# Shaping a minibinder against a bacterial acyltransferase

The target, a UDP N-acetylglucosamine O-acyltransferase C-terminal domain-containing protein from a Gammaproteobacteria bacterium: MAHDCVLGDDVVMANFASLAGHVRVGSHVTMAGFSGAHQFCRIGDYGFVGIYAGITRDVPPYVLVAGQPPRPRGVNVIGLRRHGFTPPQRANIERAYRTLYRKELSRAEATEIIAEAAREQPELTPMTEFLAESGRGLLR

The starting minibinder, 92 residues long: MKRFTFVLEFDLDEATEAEAREIAAEYIEEIEEAKEEHDDDEKEGIAEEGLGLLINKLERELGVELVSVDTEDEEDDGDKDITYTAVLRRAR

In silico complex, binder last:
Amino acid sequence: MAHDCVLGDDVVMANFASLAGHVRVGSHVTMAGFSGAHQFCRIGDYGFVGIYAGITRDVPPYVLVAGQPPRPRGVNVIGLRRHGFTPPQRANIERAYRTLYRKELSRAEATEIIAEAAREQPELTPMTEFLAESGRGLLR
Amino acid sequence: MKRFTFVLEFDLDEATEAEAREIAAEYIEEIEEAKEEHDDDEKEGIAEEGLGLLINKLERELGVELVSVDTEDEEDDGDKDITYTAVLRRAR
Repeated sequence: MAHDCVLGDDVVMANFASLAGHVRVGSHVTMAGFSGAHQFCRIGDYGFVGIYAGITRDVPPYVLVAGQPPRPRGVNVIGLRRHGFTPPQRANIERAYRTLYRKELSRAEATEIIAEAAREQPELTPMTEFLAESGRGLLR
Repeated sequence: MKRFTFVLEFDLDEATEAEAREIAAEYIEEIEEAKEEHDDDEKEGIAEEGLGLLINKLERELGVELVSVDTEDEEDDGDKDITYTAVLRRAR
């Protein structure tokens, strides 16, 4: 792990997972084997970075990224189930994921929709807070 | 319809390999349950998630290490088959 990284609670880093400098990692993030994060990336709470995935952009909360090059592949479904998210909560999170990545909306437009939903769906608050901060841009 | 195949190649003693297969069977069942009511792209993500979790479990519980993972995609008339080949050996 390189200098000046900040990690939340219960981060899992498998063998040979690595962080460059100034990486911020949320709580309950999994970095799978041989995965990596470039300098200044953010990985939101419950994010999942797949085997051999080297990210150079931010990963929002709940989002699973995988492949070479890494792309968003949905939500960290197994992790959320294991952490006790209810079926309605997971459906809300998946809808927010689709709003962010599947609707051809700008980040600003998607953030506004997700923030409005978060008023009644508090499980979305980590995503709204993440999207409000600047970073390396979202992994797409 | 996508089909995902996991190939685990072990260089382990017989008893450790048997334990690894039991753990893998449990994770495969969990992956298949989680894939219900998801589209094909999301199913691929769940498979990737499950494989990563399985390998981490094997490393932590059995002291094995992941040497490599190869993916091979084959498309045949709109059906996509993905094979993940993970090679695991006992850690030194």

The target's site has a hydrophobic stretch (Phe48, Leu64, Val77, Ile78), another patch around Phe34, Ile51 and Tyr52, and arginines at 73, 81, 82, 98 and 102. The binder meets it with two helices, their connecting loop and its second strand. Every structure and outcome here is a computational prediction, with no assay behind it.

Each design edits the incumbent, the best binder so far, and its edits carry forward only if it takes that place.

## Design 1

What are histidine in place of Glu30 and methionine in place of Ile46 likely to do to binding?

Prediction: Likely diminish it greatly. In the starting binder, Glu30 on the first helix forms a salt bridge with target Arg82, while Ile46 on the second rests against target Val77 and Ile78. The variant cannot be placed reliably, so lost charge pairing and poorer fit are only possible causes.

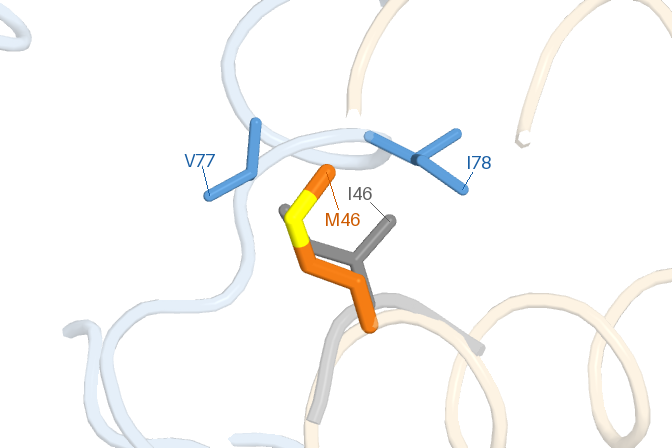
Methionine in place of Ile46, overlaid on the earlier pose near target Val77 and Ile78, with the old side chain gray, the new orange and target residues blue. In every panel, a dashed line is a polar contact in that particular model; the description keeps to bonds found in a majority of the models.

## Design 2

Do glutamine in place of Ala34, leucine in place of Glu42 and aspartate in place of Ser68 bring stronger predicted binding?

Prediction: No, it roughly matches the incumbent's. The binder sits differently: position 42 trades its salt bridge with target Arg98 for packing against target Phe34 and Ile51, and Asp68 pairs with target Arg81. These exchanges may cancel out.

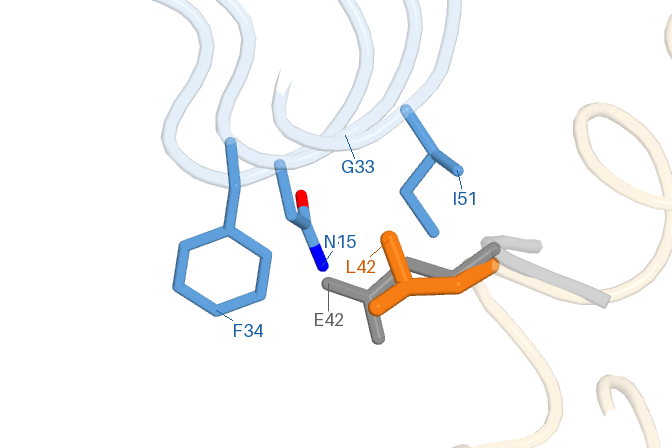
Leucine in place of Glu42, with the old binder overlaid on the new pose, near target Phe34 and Ile51.

## Design 3

Is modelled binding preserved with phenylalanine in place of Tyr27, arginine in place of Glu42 and isoleucine in place of Val69?

Prediction: No, it is sharply reduced, and no trustworthy pose emerges. Arginine at 42 might repel target Arg98, but the other edits could also disturb packing against target Arg82 and Ile51.

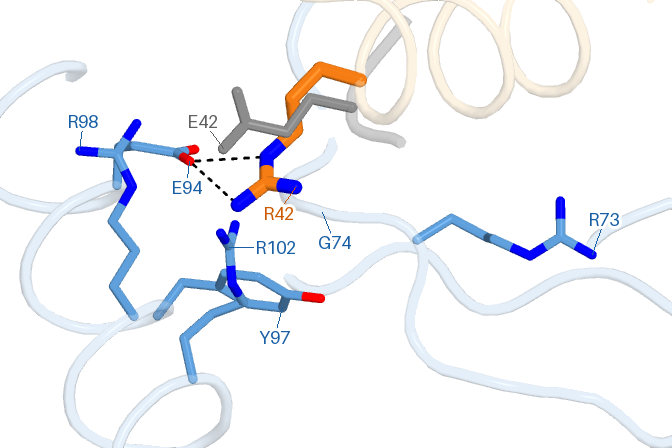
Arginine in place of Glu42, near target Glu94, Arg98 and Arg102.

## Design 4

Do leucine in place of Glu44 and tyrosine in place of Leu53 improve complementarity with the target?

Prediction: Yes, computed binding improves, and this becomes the incumbent. On the second helix, Tyr53 keeps leucine's contacts with target Phe48 and Ile78, reaches target Gly79 and Arg82, and hydrogen bonds to target Asn76. A ring with a polar tip plausibly suits this mixed surface, though neither edit is tested alone. Leu44 gives up a salt bridge with target Arg73.

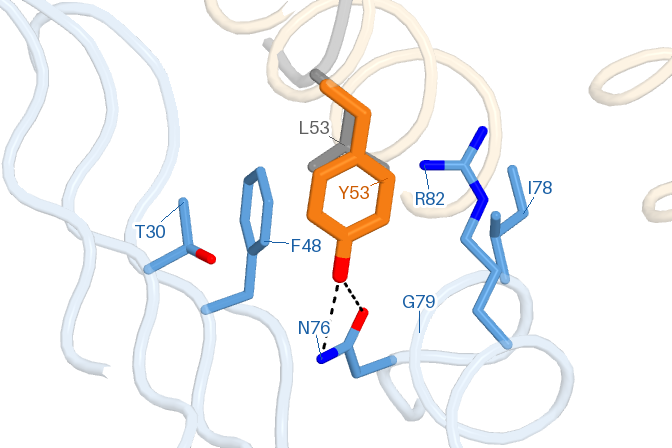
Tyrosine in place of Leu53, near target Phe48, Asn76, Ile78 and Arg82.

## Design 5

Are alanine in place of Ile46, asparagine in place of Glu49 and leucine in place of Tyr53 an upgrade?

Prediction: No, a large downgrade. Along the second helix, Ala46 loses its packing against target Val77, Asn49 no longer reaches target Phe48, and Leu53 cannot hydrogen bond to target Asn76. Together, the smaller side chains probably leave this surface poorly covered.

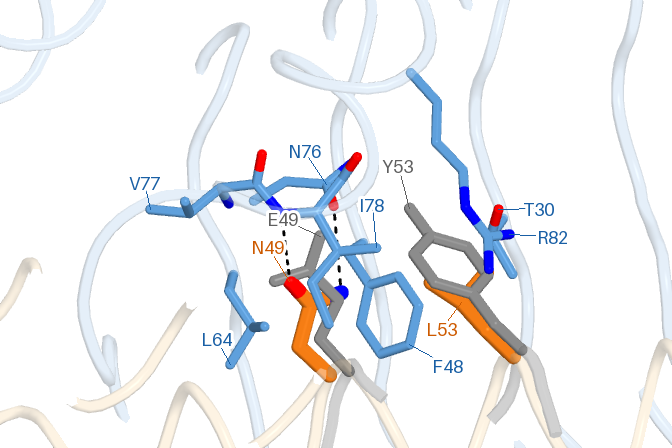
Asparagine in place of Glu49 and leucine in place of Tyr53, near target Phe48, Asn76 and Ile78.

## Design 6

What are valine in place of Glu42, leucine in place of Ile46 and valine in place of Glu59 likely to do to binding?

Prediction: Likely diminish it. Val42 gains a backbone hydrogen bond with target Val75 but loses the salt bridge to target Arg98, perhaps a poor trade. Packing at 46 shifts from target Val77 to Ile78, while position 59 still only grazes target Asn15.

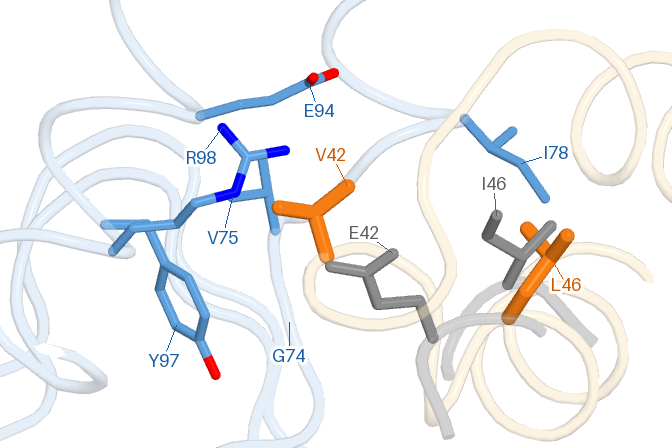
Valine in place of Glu42 and leucine in place of Ile46, with the old binder overlaid on the new pose, near target Val75, Ile78 and Arg98.

## Design 7

Do leucine in place of Phe4, aspartate in place of Glu49 and lysine in place of Tyr53 strengthen predicted binding?

Prediction: No, it weakens greatly, with no dependable pose to inspect. In the incumbent, Phe4 touches target Ala66 and Gly67, and Glu49 and Tyr53 cover target Phe48 and Ile78. Shortening the acid and removing the rings may undo that packing.

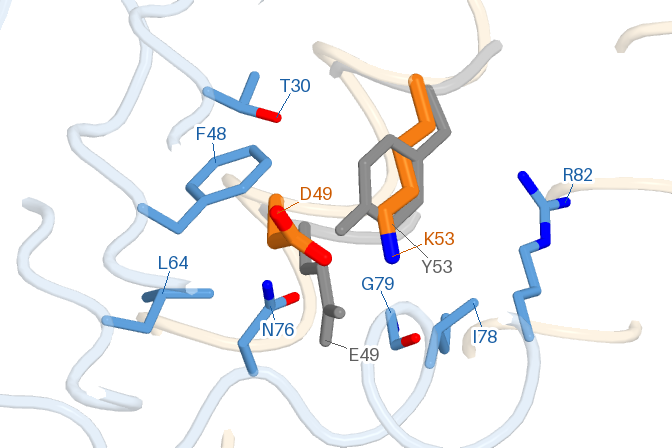
Aspartate in place of Glu49 and lysine in place of Tyr53, overlaid on the earlier pose near target Phe48, Asn76 and Ile78.

## Design 8

Is modelled binding preserved with leucine in place of Glu42, valine in place of Leu66 and phenylalanine in place of Val67?

Prediction: No, it is reduced. Leu42 touches target Arg98 but cannot pair with its charge. On the second strand, Val66 keeps target Phe34 but loses target Gly33 and a hydrogen bond to target Asn15. Phe67 merely brushes the target, apparently offering little compensation.

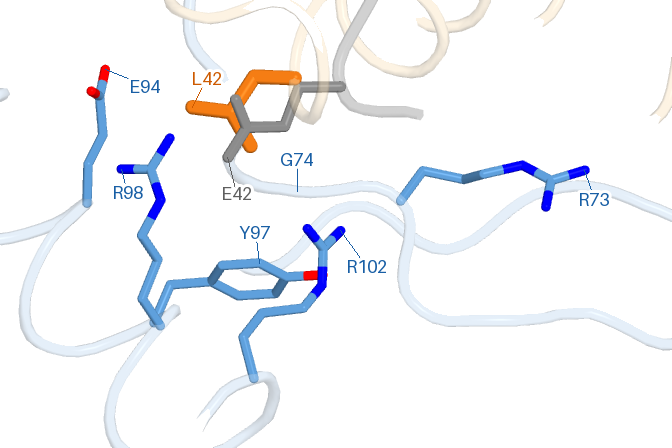
Leucine in place of Glu42, near target Glu94 and Arg98.

## Design 9

Do tyrosine in place of Gly45, valine in place of Ile46 and phenylalanine in place of Gly50 improve the fit?

Prediction: No, computed binding worsens drastically, and the binder's placement becomes uncertain. The second helix's glycines lie near target Leu64, Arg73 and Ile78, so there may be no room for rings. Valine might also weaken contact with target Val77.

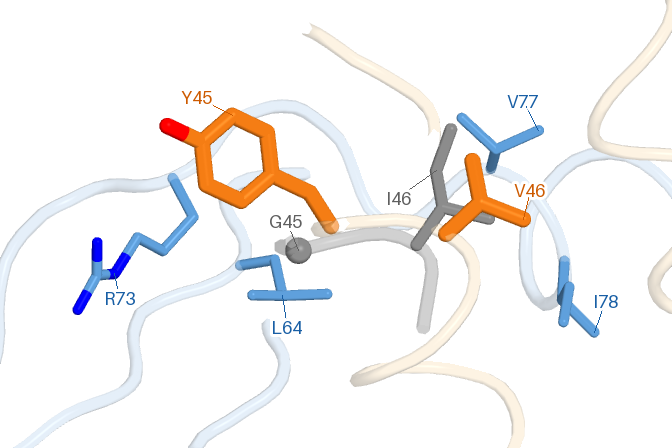
Tyrosine in place of Gly45 and valine in place of Ile46, near target Leu64, Arg73, Val77 and Ile78.

## Design 10

Are methionine in place of Glu49, phenylalanine in place of Val69 and valine in place of Asp73 an upgrade?

Prediction: Yes, an upgrade, and the new incumbent. Met49 gives up glutamate's hydrogen bonds to the target backbone but still lies against target Phe48, Leu64, Asn76 and Ile78, where a neutral chain may be easier to bury. Phe69 stays against target Ile51 and Tyr52, leaves target Phe34 and adds a backbone hydrogen bond to target Tyr52. Binder Val73 makes no lasting contact. The credit belongs to the set.

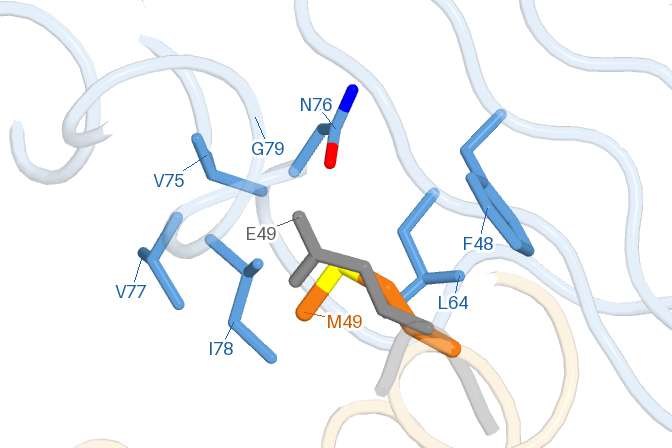
Methionine in place of Glu49, near target Phe48, Leu64, Asn76 and Ile78.

## Design 11

What are aspartate in place of Glu42, valine in place of Phe69 and lysine in place of Val87 likely to do to binding?

Prediction: Likely diminish it severely. The shorter acid at 42 pairs with target Arg73 instead of Arg98, and binder His38 and Asp41 lose polar contacts. Val69 lets go of target Tyr52. Either disruption could contribute, while Lys87, on the third strand, has no steady target partner.

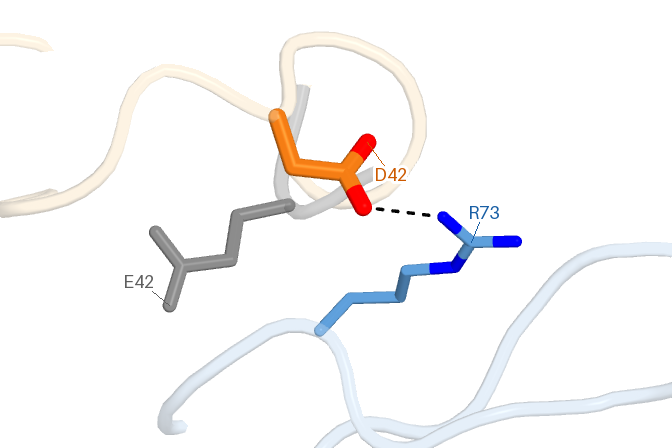
Aspartate in place of Glu42, with the old binder overlaid on the new pose, near target Arg73.

## Design 12

Do valine in place of Ala34, arginine in place of Glu61 and valine in place of Phe69 bring stronger predicted binding?

Prediction: No, it weakens. Val69 touches target Phe34, Ile51 and Tyr52 but lacks the backbone hydrogen bond, and binder Tyr27 and Glu30 lose their hold on target Arg82. These losses may outweigh gains elsewhere. Val34 only skims the target, and Arg61 makes no stable contact.

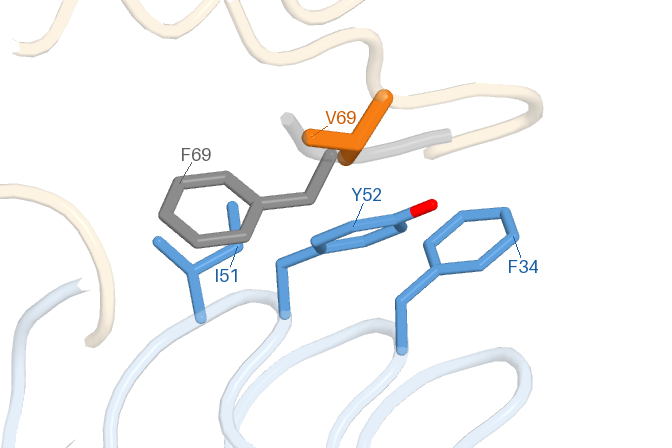
Valine in place of Phe69, with the old binder overlaid on the new pose, near target Phe34, Ile51 and Tyr52.

## Design 13

Is modelled binding preserved with aspartate in place of Glu42, alanine in place of Val64 and valine in place of Phe69?

Prediction: No, it is greatly reduced. As in Design 11, Asp42 turns to target Arg73 and Val69 loses target Tyr52. Binder position 64 has no steady contact before or after, so suspicion falls on the shared edits.

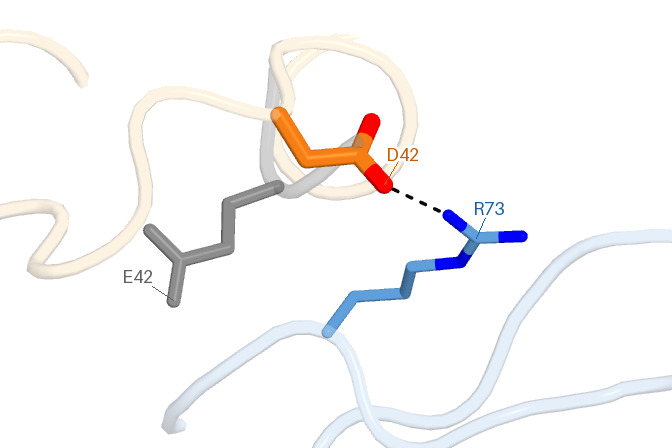
Aspartate in place of Glu42 beside target Arg73, with the old binder overlaid on the new pose.

## Design 14

Do phenylalanine in place of Leu8, alanine in place of Glu29 and alanine in place of Glu36 make a better match for the target?

Prediction: Yes, computed binding improves, and this becomes the incumbent. The contacts do not explain why: these positions, in the first strand, first helix and loop, engage no target residue steadily. An effect on the binder's own fold is one possibility.

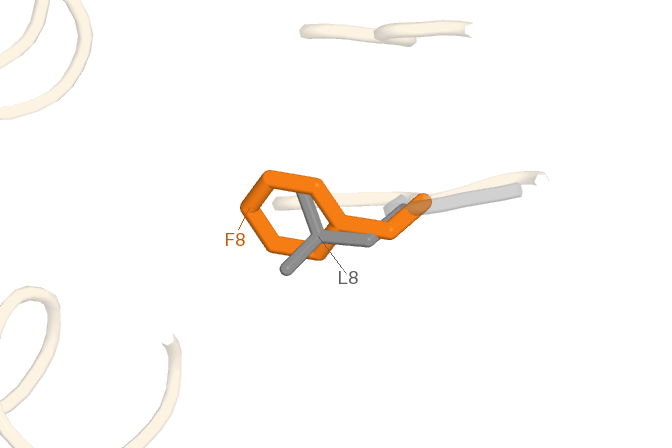
Phenylalanine in place of Leu8, with no target residue close enough to draw.

## Design 15

Are aspartate in place of Glu42 and valine in place of Phe69 an upgrade by themselves?

Prediction: No, a steep downgrade. Here Val69 keeps its contacts with target Tyr52. Asp42, however, again switches from target Arg98 to Arg73, His38 loses target Glu94, and Asp41 loses target Arg73 and Arg102. Disruption of this polar network is a plausible cause.

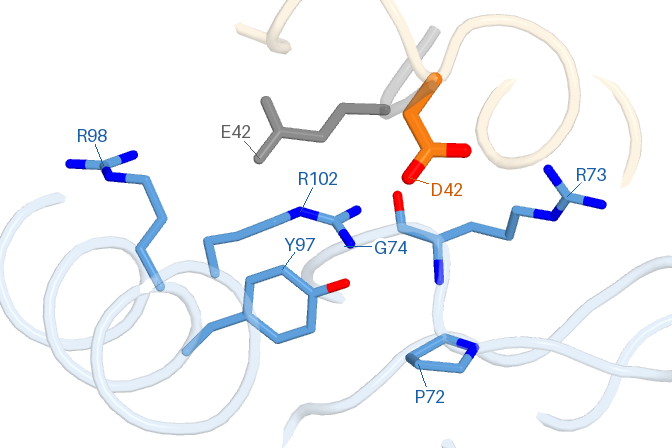
Aspartate in place of Glu42, near target Arg73, Arg98 and Arg102.

## Design 16

What are valine in place of Ala34 and aspartate in place of Glu42 likely to do to binding?

Prediction: Likely little, and the incumbent stays. Asp42 now pairs with target Arg102, though near the like charge of target Glu94, while binder Asp39 and Asp41 lose salt bridges. Aspartate is thus tolerable in some settings, perhaps because binder Phe69 remains, or because Val34 adds packing against target Val77 and Arg81.

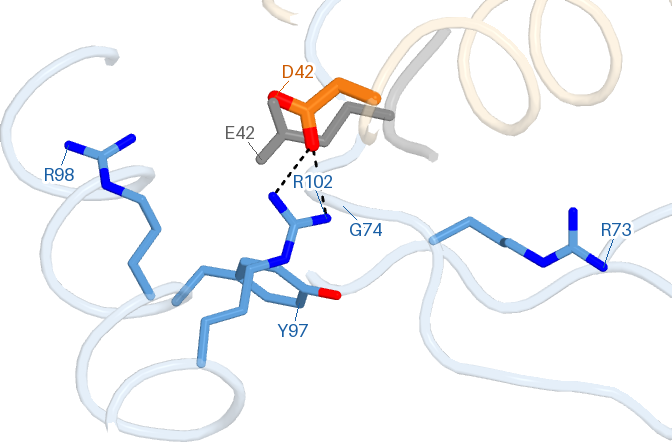
Aspartate in place of Glu42, near target Tyr97, Arg98 and Arg102.

## Design 17

On the present incumbent, do aspartate in place of Glu42, valine in place of Phe69 and lysine in place of Val87 strengthen predicted binding?

Prediction: No, it weakens greatly. Asp42 again pairs with target Arg73, Val69 loses the hydrogen bond to target Tyr52, and Ile46 leaves target Val77. Binder Lys87 finds no steady partner. The edits from Design 14 do not rescue this combination.

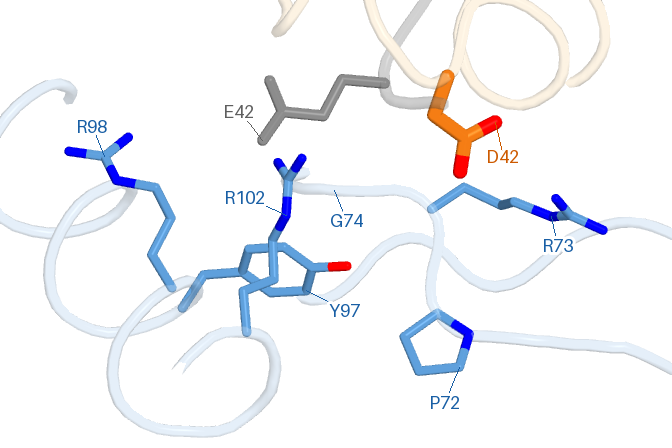
Aspartate in place of Glu42, near target Pro72, Arg73 and Arg98.

## What the target wants

The best overall is Design 14: MKRFTFVFEFDLDEATEAEAREIAAEYIAEIEEAKAEHDDDEKLGIAEMGLGYLINKLERELGVELVSFDTEVEEDDGDKDITYTAVLRRAR

It carries the edits of Designs 4, 10 and 14, and is predicted to be far better than the start, with a confidently modelled interface.

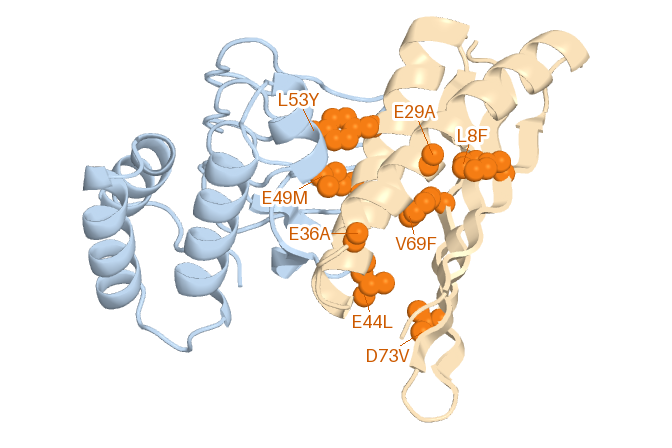
The final complex, with the target pale blue, the binder pale orange and side chains that differ from the start as orange spheres.

Because edits always come in groups, individual preferences are inferences. The predictions favor a second helix that covers the target's hydrophobic stretch: isoleucine at 46 against target Val77, methionine at 49 against target Phe48, Leu64 and Ile78, and tyrosine at 53 to combine packing with a hydrogen bond to target Asn76. On the second strand, they favor leucine at 66 against target Phe34 and phenylalanine at 69 against target Ile51 and Tyr52.

Around this packing, the favored binder offers acids at 30, 33, 39, 41 and 42 to the target's arginines, with glutamate at 42 reaching target Arg98. Positions away from the interface can help too. The predictions disfavor combinations that shrink the side chains at 46, 49 and 53, put rings in place of the glycines at 45 and 50, or pair aspartate at 42 with valine at 69.